Q: A tyrosine, one of a neighbouring pair, stands out at this site on 5-formyltetrahydrofolate cyclo-ligase from Bacteroidota.

The target's sequence is: MIKSEIRKQFKQQRQALTEKDVNVFQDLMLIQFQELHLPYIQFLHVYIPMPSSKEPDPAPLVDWMRFRDLGLNIVYSKIIDSDCSMQHFISDDTTEFDLNQYGIPEPMGGIEIKAGQIDAAIIPLLAFDNIGNRVGYGKGYYDRFLANCRADVLKIGLSFFPPVSSIDDIENFDKKLDFCITPERVYAF

The 67-residue minibinder starts as: MSKQEEVRELFRKLMKGVKYSDEEVVRMLKEIGVEDLAEVYEKVGPSRFVNFLSEAFADGRLDDLDD

Structure prediction before any mutation:
């Protein structure tokens, strides 16, 4: 199957899940993740799921990681301006907005970090295969994000579903996963 | 205006630093009909919501808002 066909199929499969299905899958994925031995991670990029899209929610995994390591920093990113550059931030205890001298709100917190400081990323996907290729939402954002990270950044996918048998239109610049967490097992690539 | 266009306009205002209360942002998102995004805003707050929208638009995760 090509990526566009896979996207349509897996969006439909997600929408067929009940809230009970999602909750059970989330619990099982946490158990699978707890059995995984990861290298030390200080800076972790995480996506925020859309509730109605039935996306896997990384929050329970992140909460477990923070419980085990209070020094874990969550990285959030944004695209800045027309050149499509990316900035990366970690929050501090006092991230608030305040007015500048012209009455315009500016963020009061957040420490900018370099892409090379990111140790791991939890990446949204619709599907993956047995060799770590992934199918995203089609705009290539995370391939560009990962291209700016260091070569050994840990790439972690979350999926409610087992891998697909093949992806016919993989491109040379597509970034592979290192792990994918599913309800039934962790896939390592 | 479509839901996606209305959310993108709100995103532009937030990026320019237009000040809204939390209640105002949640109300605007609900009036647009994107209660999922209002839930995200309540969970993560204004700064992380801007980052979320930035990435979600770039990734294509908001392309289905009008479906």
């Amino acid at each position: 199957m090509i990526k566009s066909e896979i996207r349509k199929q897996f969006k439909q499969q997600r929408q067929a899940l009940t809230e009970k299905d999602v909750n059970v899958f989330q619990d099982l994925m946490l158990i699978q993740f707890q059995e995984l031995h990861l290298p030390y991670i200080q800076f972790l990029h995480v996506y925020i799921p859309m509730p109605s899209s039935k996306e896997p929610d990384p929050a329970p995994l992140v909460d477990w990681m923070r419980f085990r390591d209070l020094g874990l920093n969550i990285v959030y990113s944004k695209i800045i301006d027309s050149d499509c550059s990316m900035q990366h931030f970690i929050s501090d205890d006092t991230t608030e907005f305040d007015l500048n001298q012209y009455g315009i709100p500016e963020p009061m917190g957040g420490i900018e970090i370099k892409a090379g400081q990111i140790d791991a990323a939890i990446i949204p996907l619709l599907a993956f295969d047995n060799i770590g290729n992934r199918v995203g939402y089609g705009k290539g954002y995370y391939d560009r994000f990962l291209a700016n990270c260091r070569a050994d950044v840990l790439k972690i996918g979350l999926s409610f579903f087992p891998p697909v048998s093949s992806i016919d239109d993989i491109e040379n610049f597509d970034k592979k996963l290192d792990f994918c967490i599913t309800p039934e097992r962790v896939y390592a690539f | 205006m479509s839901k996606q266009e209305e959310v993108r306009e709100l995103f532009r205002k937030l990026m320019k630093g237009v000040k809204y209360s939390d209640e105002e942002v949640v109300r605007m998102l609900k009036e647009i009909g994107v209660e999922d995004l209002a839930e995200v805003y309540e969970k993560v707050g204004p700064s992380r919501f801007v980052n979320f929208l930035s990435e979600a638009f770039a990734d294509g995760r908001l392309d289905d808002l009008d479906d």

How do the two meet?

A: All structures and binding outcomes here come from computation, not measurement. That tyrosine is the target's Y141, which lies against E55, A58 and D59 on the binder's helix 4. The same helix runs across the target's strand residues Y76 to I79, while binder helices 3 and 5 meet the target loop around M50.

Q: What does L37→V + S47→R + N51→A + F57→L in the binder do to binding?

A: Positive, as predicted. On helix 4, R47 reaches target F89, which serine did not, and A51 trades target Y76, S77 and K78 for the same ring. V37 keeps target M50, and L57 has no lasting contact. Nonpolar packing on F89 may help, though no replacement is isolated. This variant becomes the parent sequence, the best so far and the base for further replacements.

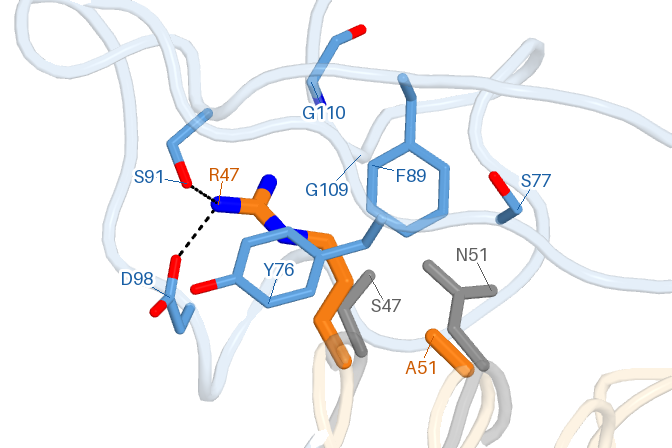
S47→R and N51→A near target Y76, S77 and F89, with old side chains gray, new ones orange and target residues blue. In every panel, a dashed line is a polar contact in that particular model; the description keeps to bonds found in a majority of the models.

Q: Following V18→L + R47→K + F52→Y + A58→Y, how does the binder compare with the parent sequence?

A: It is predicted to bind far worse. K47 leaves target F89, Y52 keeps target I48 but loses M50, and loop residue L18 makes no stable contact. Y58 adds a hydrogen bond to target D81, but binder E55 loses its bond to target Y141. The added bulk may unsettle helix 4.

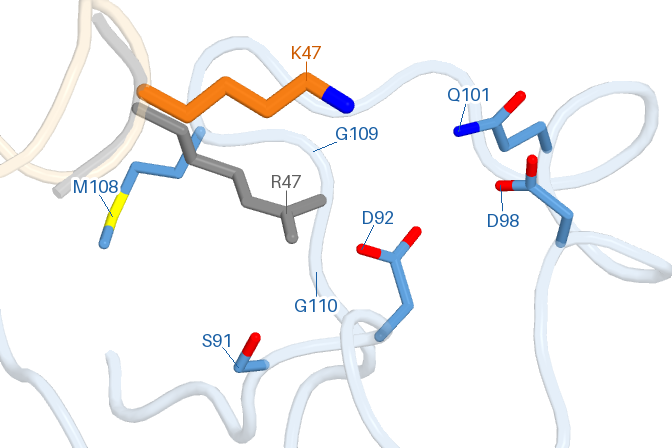
R47→K near target M108 and G109.

Q: Would V44→P be preferred over the parent sequence?

A: No, the parent sequence is expected to bind far better. V44 in helix 3 rests on target I48, and proline loses that contact. Lacking a backbone NH, proline may also distort the helix.

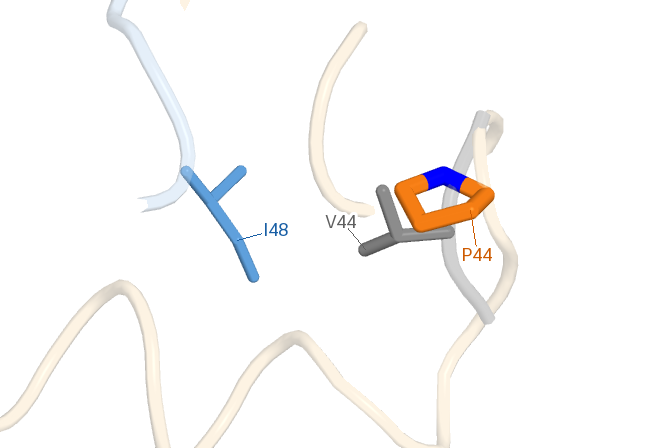
V44→P beside target I48.

Q: Does R61→K + L62→S strengthen binding?

A: No, predicted binding gets far weaker, with no reliable placement on the target. In helix 5, R61 hydrogen-bonds to the backbone of target I48, pairs with target E55 and lies against target P124 and Y137, while L62 covers target M50. Lysine offers fewer hydrogen-bond donors and serine little nonpolar surface, so either could be responsible.

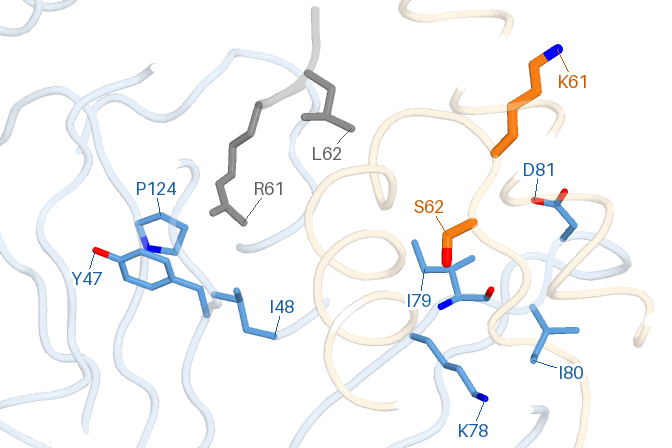
R61→K and L62→S, overlaid on the parent's pose, near target Y47, I48 and P124.

Q: What is the effect of K19→L?

A: Neutral, by prediction. Neither side chain holds on to the target from this loop position. Binder V50 picks up target M108 without evident benefit, and the parent sequence stays.

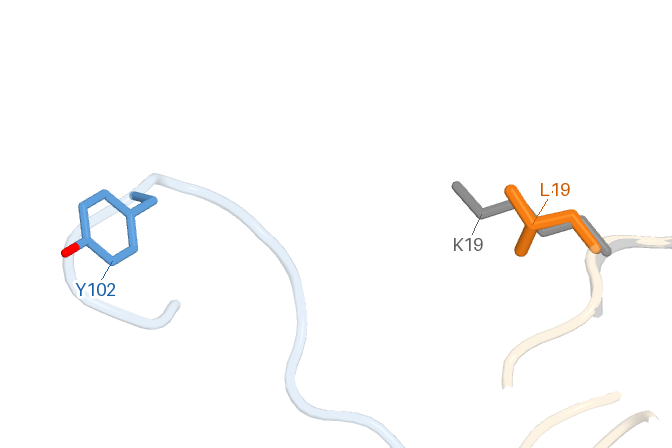
K19→L near target Y102.

Q: How does the binder compare after A51→E + E55→F?

A: Its modelled binding is far worse. Binder E55 hydrogen-bonds to target H45, Y141 and Y142. Phenylalanine cannot, and instead packs against target residues including I79, Y142 and F145. E51 leaves target F89 for Y76 and K78, and the binder shifts position. The new packing apparently cannot make up for what is lost.

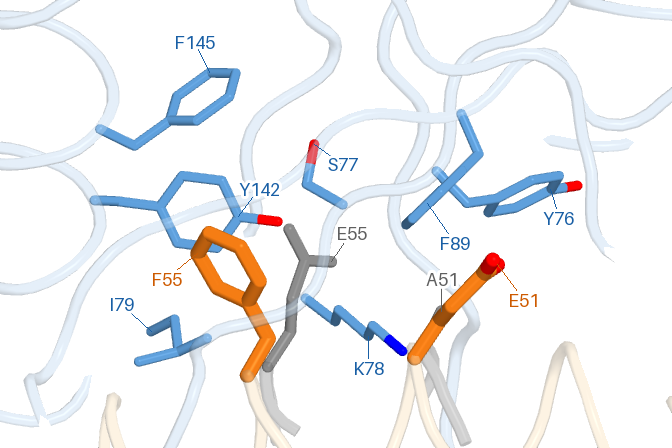
E55→F and A51→E among target Y76, K78, F89, Y142 and F145.

Q: Would D36→N + E39→R + R47→Y + F52→M be the better choice?

A: No, the prediction favors the parent sequence by far, and the variant finds no convincing pose. In the parent, D36 hydrogen-bonds to target S52, E39 grazes target P51, R47 lies on target F89, and F52 covers target I48 and M50. Helices 3 and 4 change together, so the cause is unresolved.

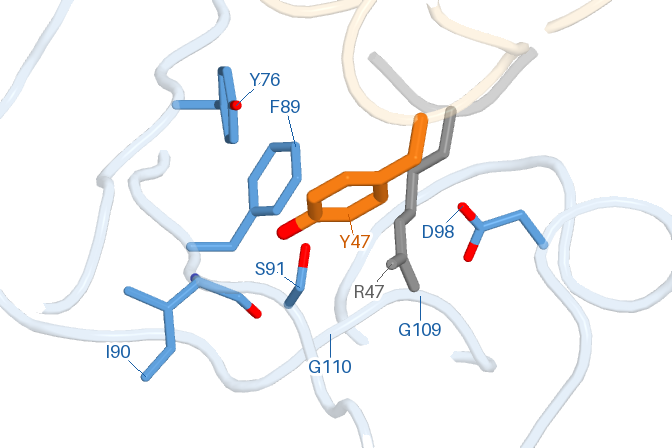
R47→Y, overlaid on the parent's pose, near target Y76 and F89.

Q: Does R8→I + R48→F + R61→Q + L62→I tighten binding?

A: No, computed binding is far weaker, and the pose is uncertain. I8 removes a positive charge near target K139, which might have helped. But the variant also alters R48 on target Y76 and L62 on target M50, and neutral Q61 cannot form the salt bridge to target E55.

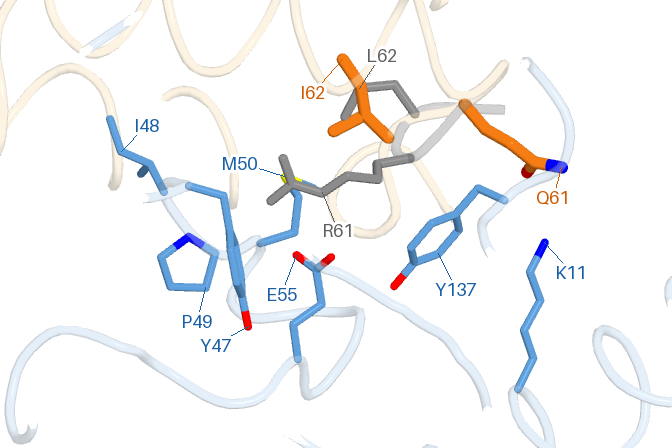
R61→Q and L62→I, overlaid on the parent's pose, near target I48, M50 and E55.

Q: What is the verdict on F11→L?

A: Positive, in the prediction. Neither residue has a lasting target contact from helix 1, and binder E55 even loses its packing on target S77, so the contacts do not explain the gain. Leucine may fit the binder's own fold better. L11 joins the parent sequence.

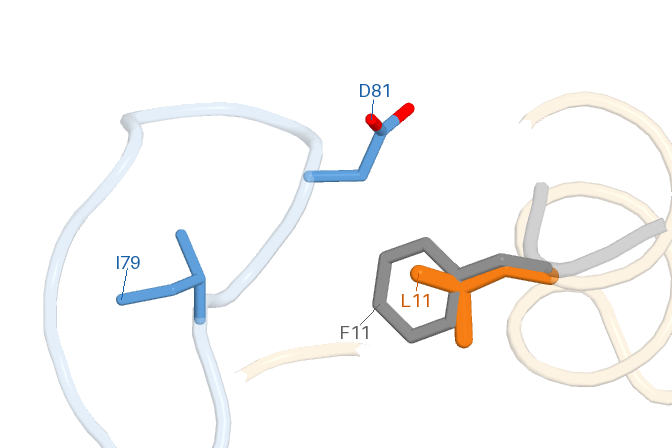
F11→L with target I79 and D81.

Q: Where does V44→F + R48→L + R61→Q + L65→M leave the binder?

A: Far behind the parent sequence in predicted binding, without a dependable pose. V44 and L65 only brush target I48 and M50, and R48 contacts target Y76 and the S91 backbone. Losing R61's salt bridge to target E55 is a plausible cause, but it is not isolated.

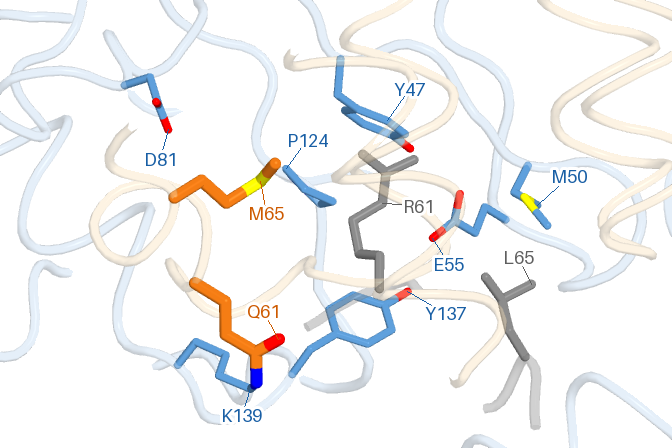
R61→Q and L65→M, overlaid on the parent's pose, near target M50, E55 and Y137.

Q: Is K19→Q + R47→K + R61→K + D63→N preferable to the parent sequence?

A: No, the parent sequence is predicted to bind better. K61 keeps the bonds to target I48 and E55 but loses P124. N63 turns a salt bridge with target K139 into a hydrogen bond, probably a weaker link. K47 moves from target G109 to E96 and the M108 backbone, and Q19 loses a faint contact. Since lysine at 61 can hold a pose, L62→S may have mattered in the earlier pairing.

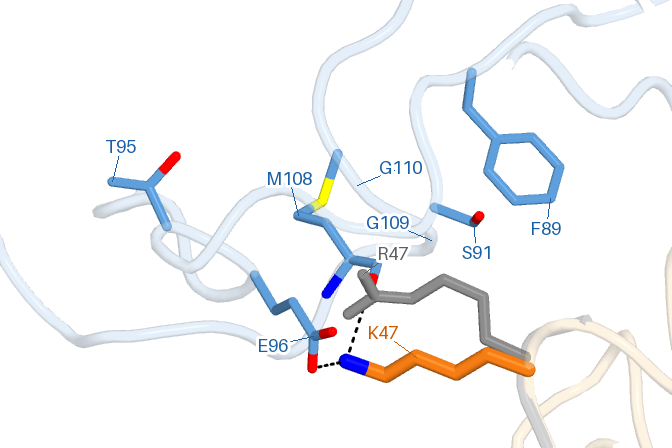
R47→K near target E96, M108 and G109.

Q: Does V40→L + K43→V + R48→Q + A51→Y improve binding?

A: No, it is expected to weaken greatly. V43 loses the salt bridge to target D57, and Q48 keeps target Y76 but drops the bond to the S91 backbone. L40 still only skims the target. Y51 spreads over target Y76, K78 and F89, perhaps crowding a spot that suits alanine.

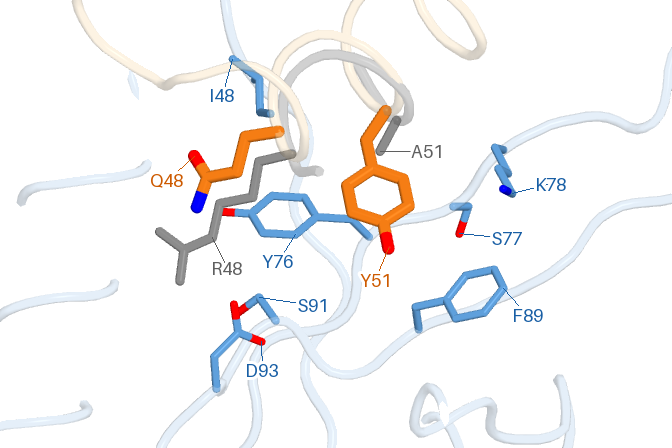
A51→Y and R48→Q near target Y76, K78, F89 and S91.

Q: And the effect of L65→F?

A: Negative, as modelled. L65 in helix 5 lightly touches target M50, and phenylalanine does not. So small a loss hardly explains the result; the ring may fit poorly within the binder.

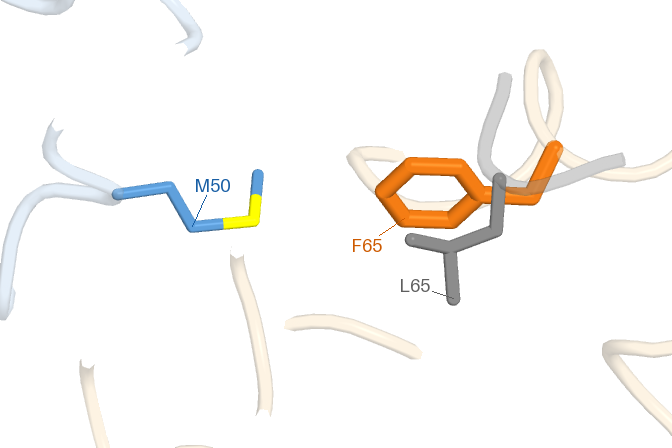
L65→F beside target M50.

Q: With M15→Q + R48→L, how does the binder compare?

A: It is predicted to bind better. In helix 1, Q15 swaps methionine's packing on target I80 for hydrogen bonds to the backbone of target I79 and D81, and binder R12 now reaches D81. L48 gives up the bond to target S91 but lies against both Y76 and F89, aromatic rings that suit a nonpolar partner. Binder E55 loses its bond to target H45. Either replacement could supply the gain, and both enter the parent sequence.

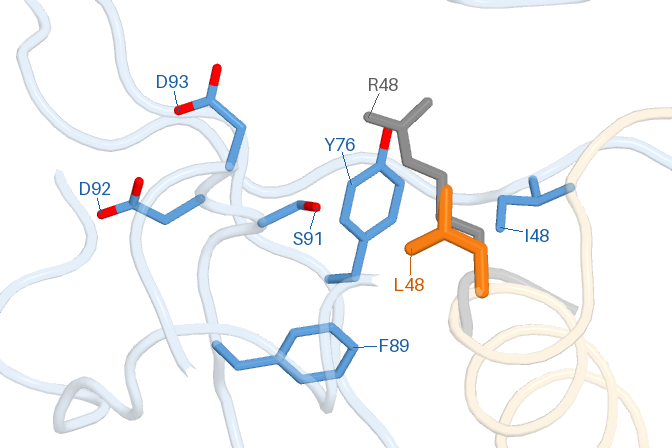
R48→L near target Y76, F89 and S91.

Q: Would V37→L + R47→E + L48→K + A51→Q be favored for engaging the target?

A: No, the parent sequence has better computed binding. E47 abandons target P107, M108 and G109 and puts a negative charge near target D92. K48 bonds to target S91 and D93, but both it and Q51 lose target F89. Repulsion and the uncovered ring probably outweigh those bonds and L37's firmer contact with target M50.

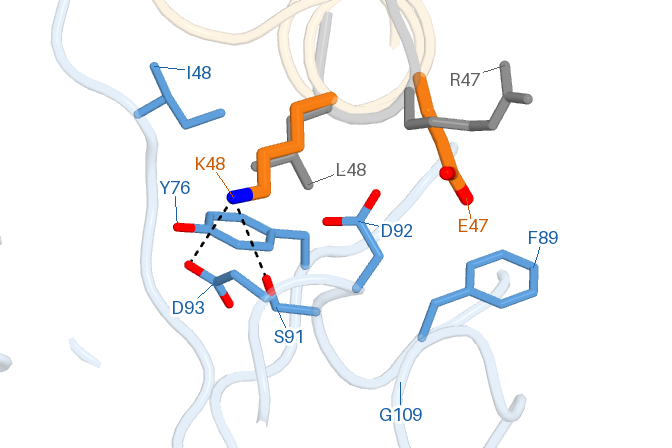
L48→K and R47→E near target F89, D92 and D93.

Q: Does R12→K + L48→W strengthen binding?

A: No, predicted binding falls sharply. K12 loses arginine's salt bridge to target D81, and binder Q15 loses its bond to that residue's backbone. W48 keeps target Y76 but trades F89 for S91. Lysine may be too short, tryptophan too bulky, or both.

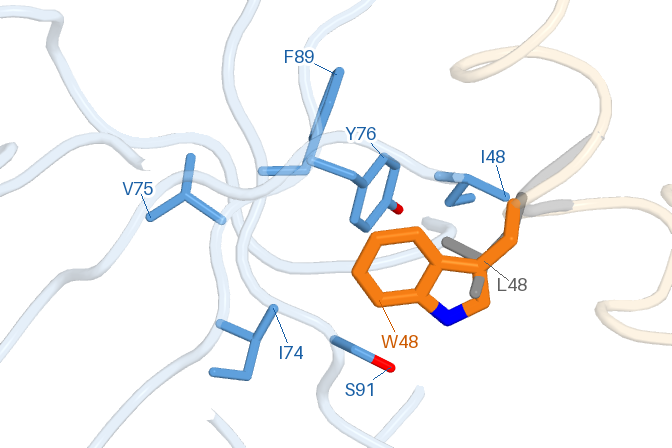
L48→W near target Y76, F89 and S91.

Q: What does R12→S + S54→M + D59→Q + R61→V do?

A: Negative, and strongly so in the prediction, which yields no trustworthy pose. The replacements remove the groups that link R12 to target D81, S54 to the target's I79 backbone, and R61 to target I48 and E55. They also alter D59, which lies against target Y141 and Y142. No single loss can be blamed.

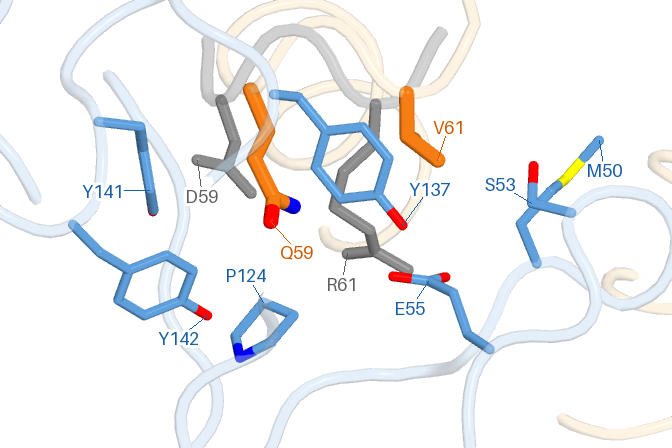
R61→V and D59→Q, overlaid on the parent's pose, near target E55, Y137, Y141 and Y142.

Q: Which design comes out best overall?

A: The one carrying F11→L + M15→Q + L37→V + S47→R + R48→L + N51→A + F57→L. It is predicted to bind far better than the start, with a confidently modelled interface.

Its sequence is: MSKQEEVRELLRKLQKGVKYSDEEVVRMLKEIGVEDVAEVYEKVGPRLFVAFLSEALADGRLDDLDD

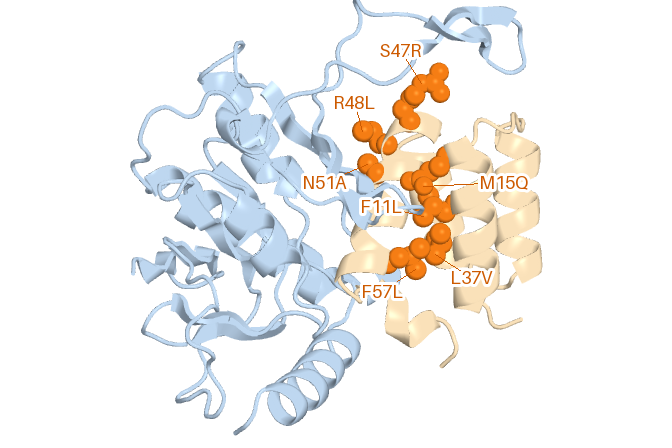
The whole final complex, with the target pale blue, the binder pale orange and side chains that differ from the start as orange spheres.

Q: What does this target want from a binder?

A: The predictions favor nonpolar cover on two patches: binder L48 and a small A51 on the target's Y76 and F89 patch, and binder F52 and L62 on its I48 and M50 patch.

Around these, they favor well-placed polar groups. Binder R61 bonds to target E55 and the I48 backbone, and every variant replacing it fares worse. Binder E55 hydrogen-bonds to target Y141 and Y142, with A58 and D59 packed alongside. Binder Q15, S54 and R47 bond to the target's backbone, and D36 to target S52. Salt bridges join binder R12, K43, D63 and D64 to target D81, D57, K139 and K11, respectively.

The predictions disfavor proline at binder position 44 and phenylalanine at 65. Less certainly, because these come in combinations, they disfavor aromatic rings at 48, 51, 55 and 58, a negative charge at 47, serine at 62, and loss of the positive charge at 61.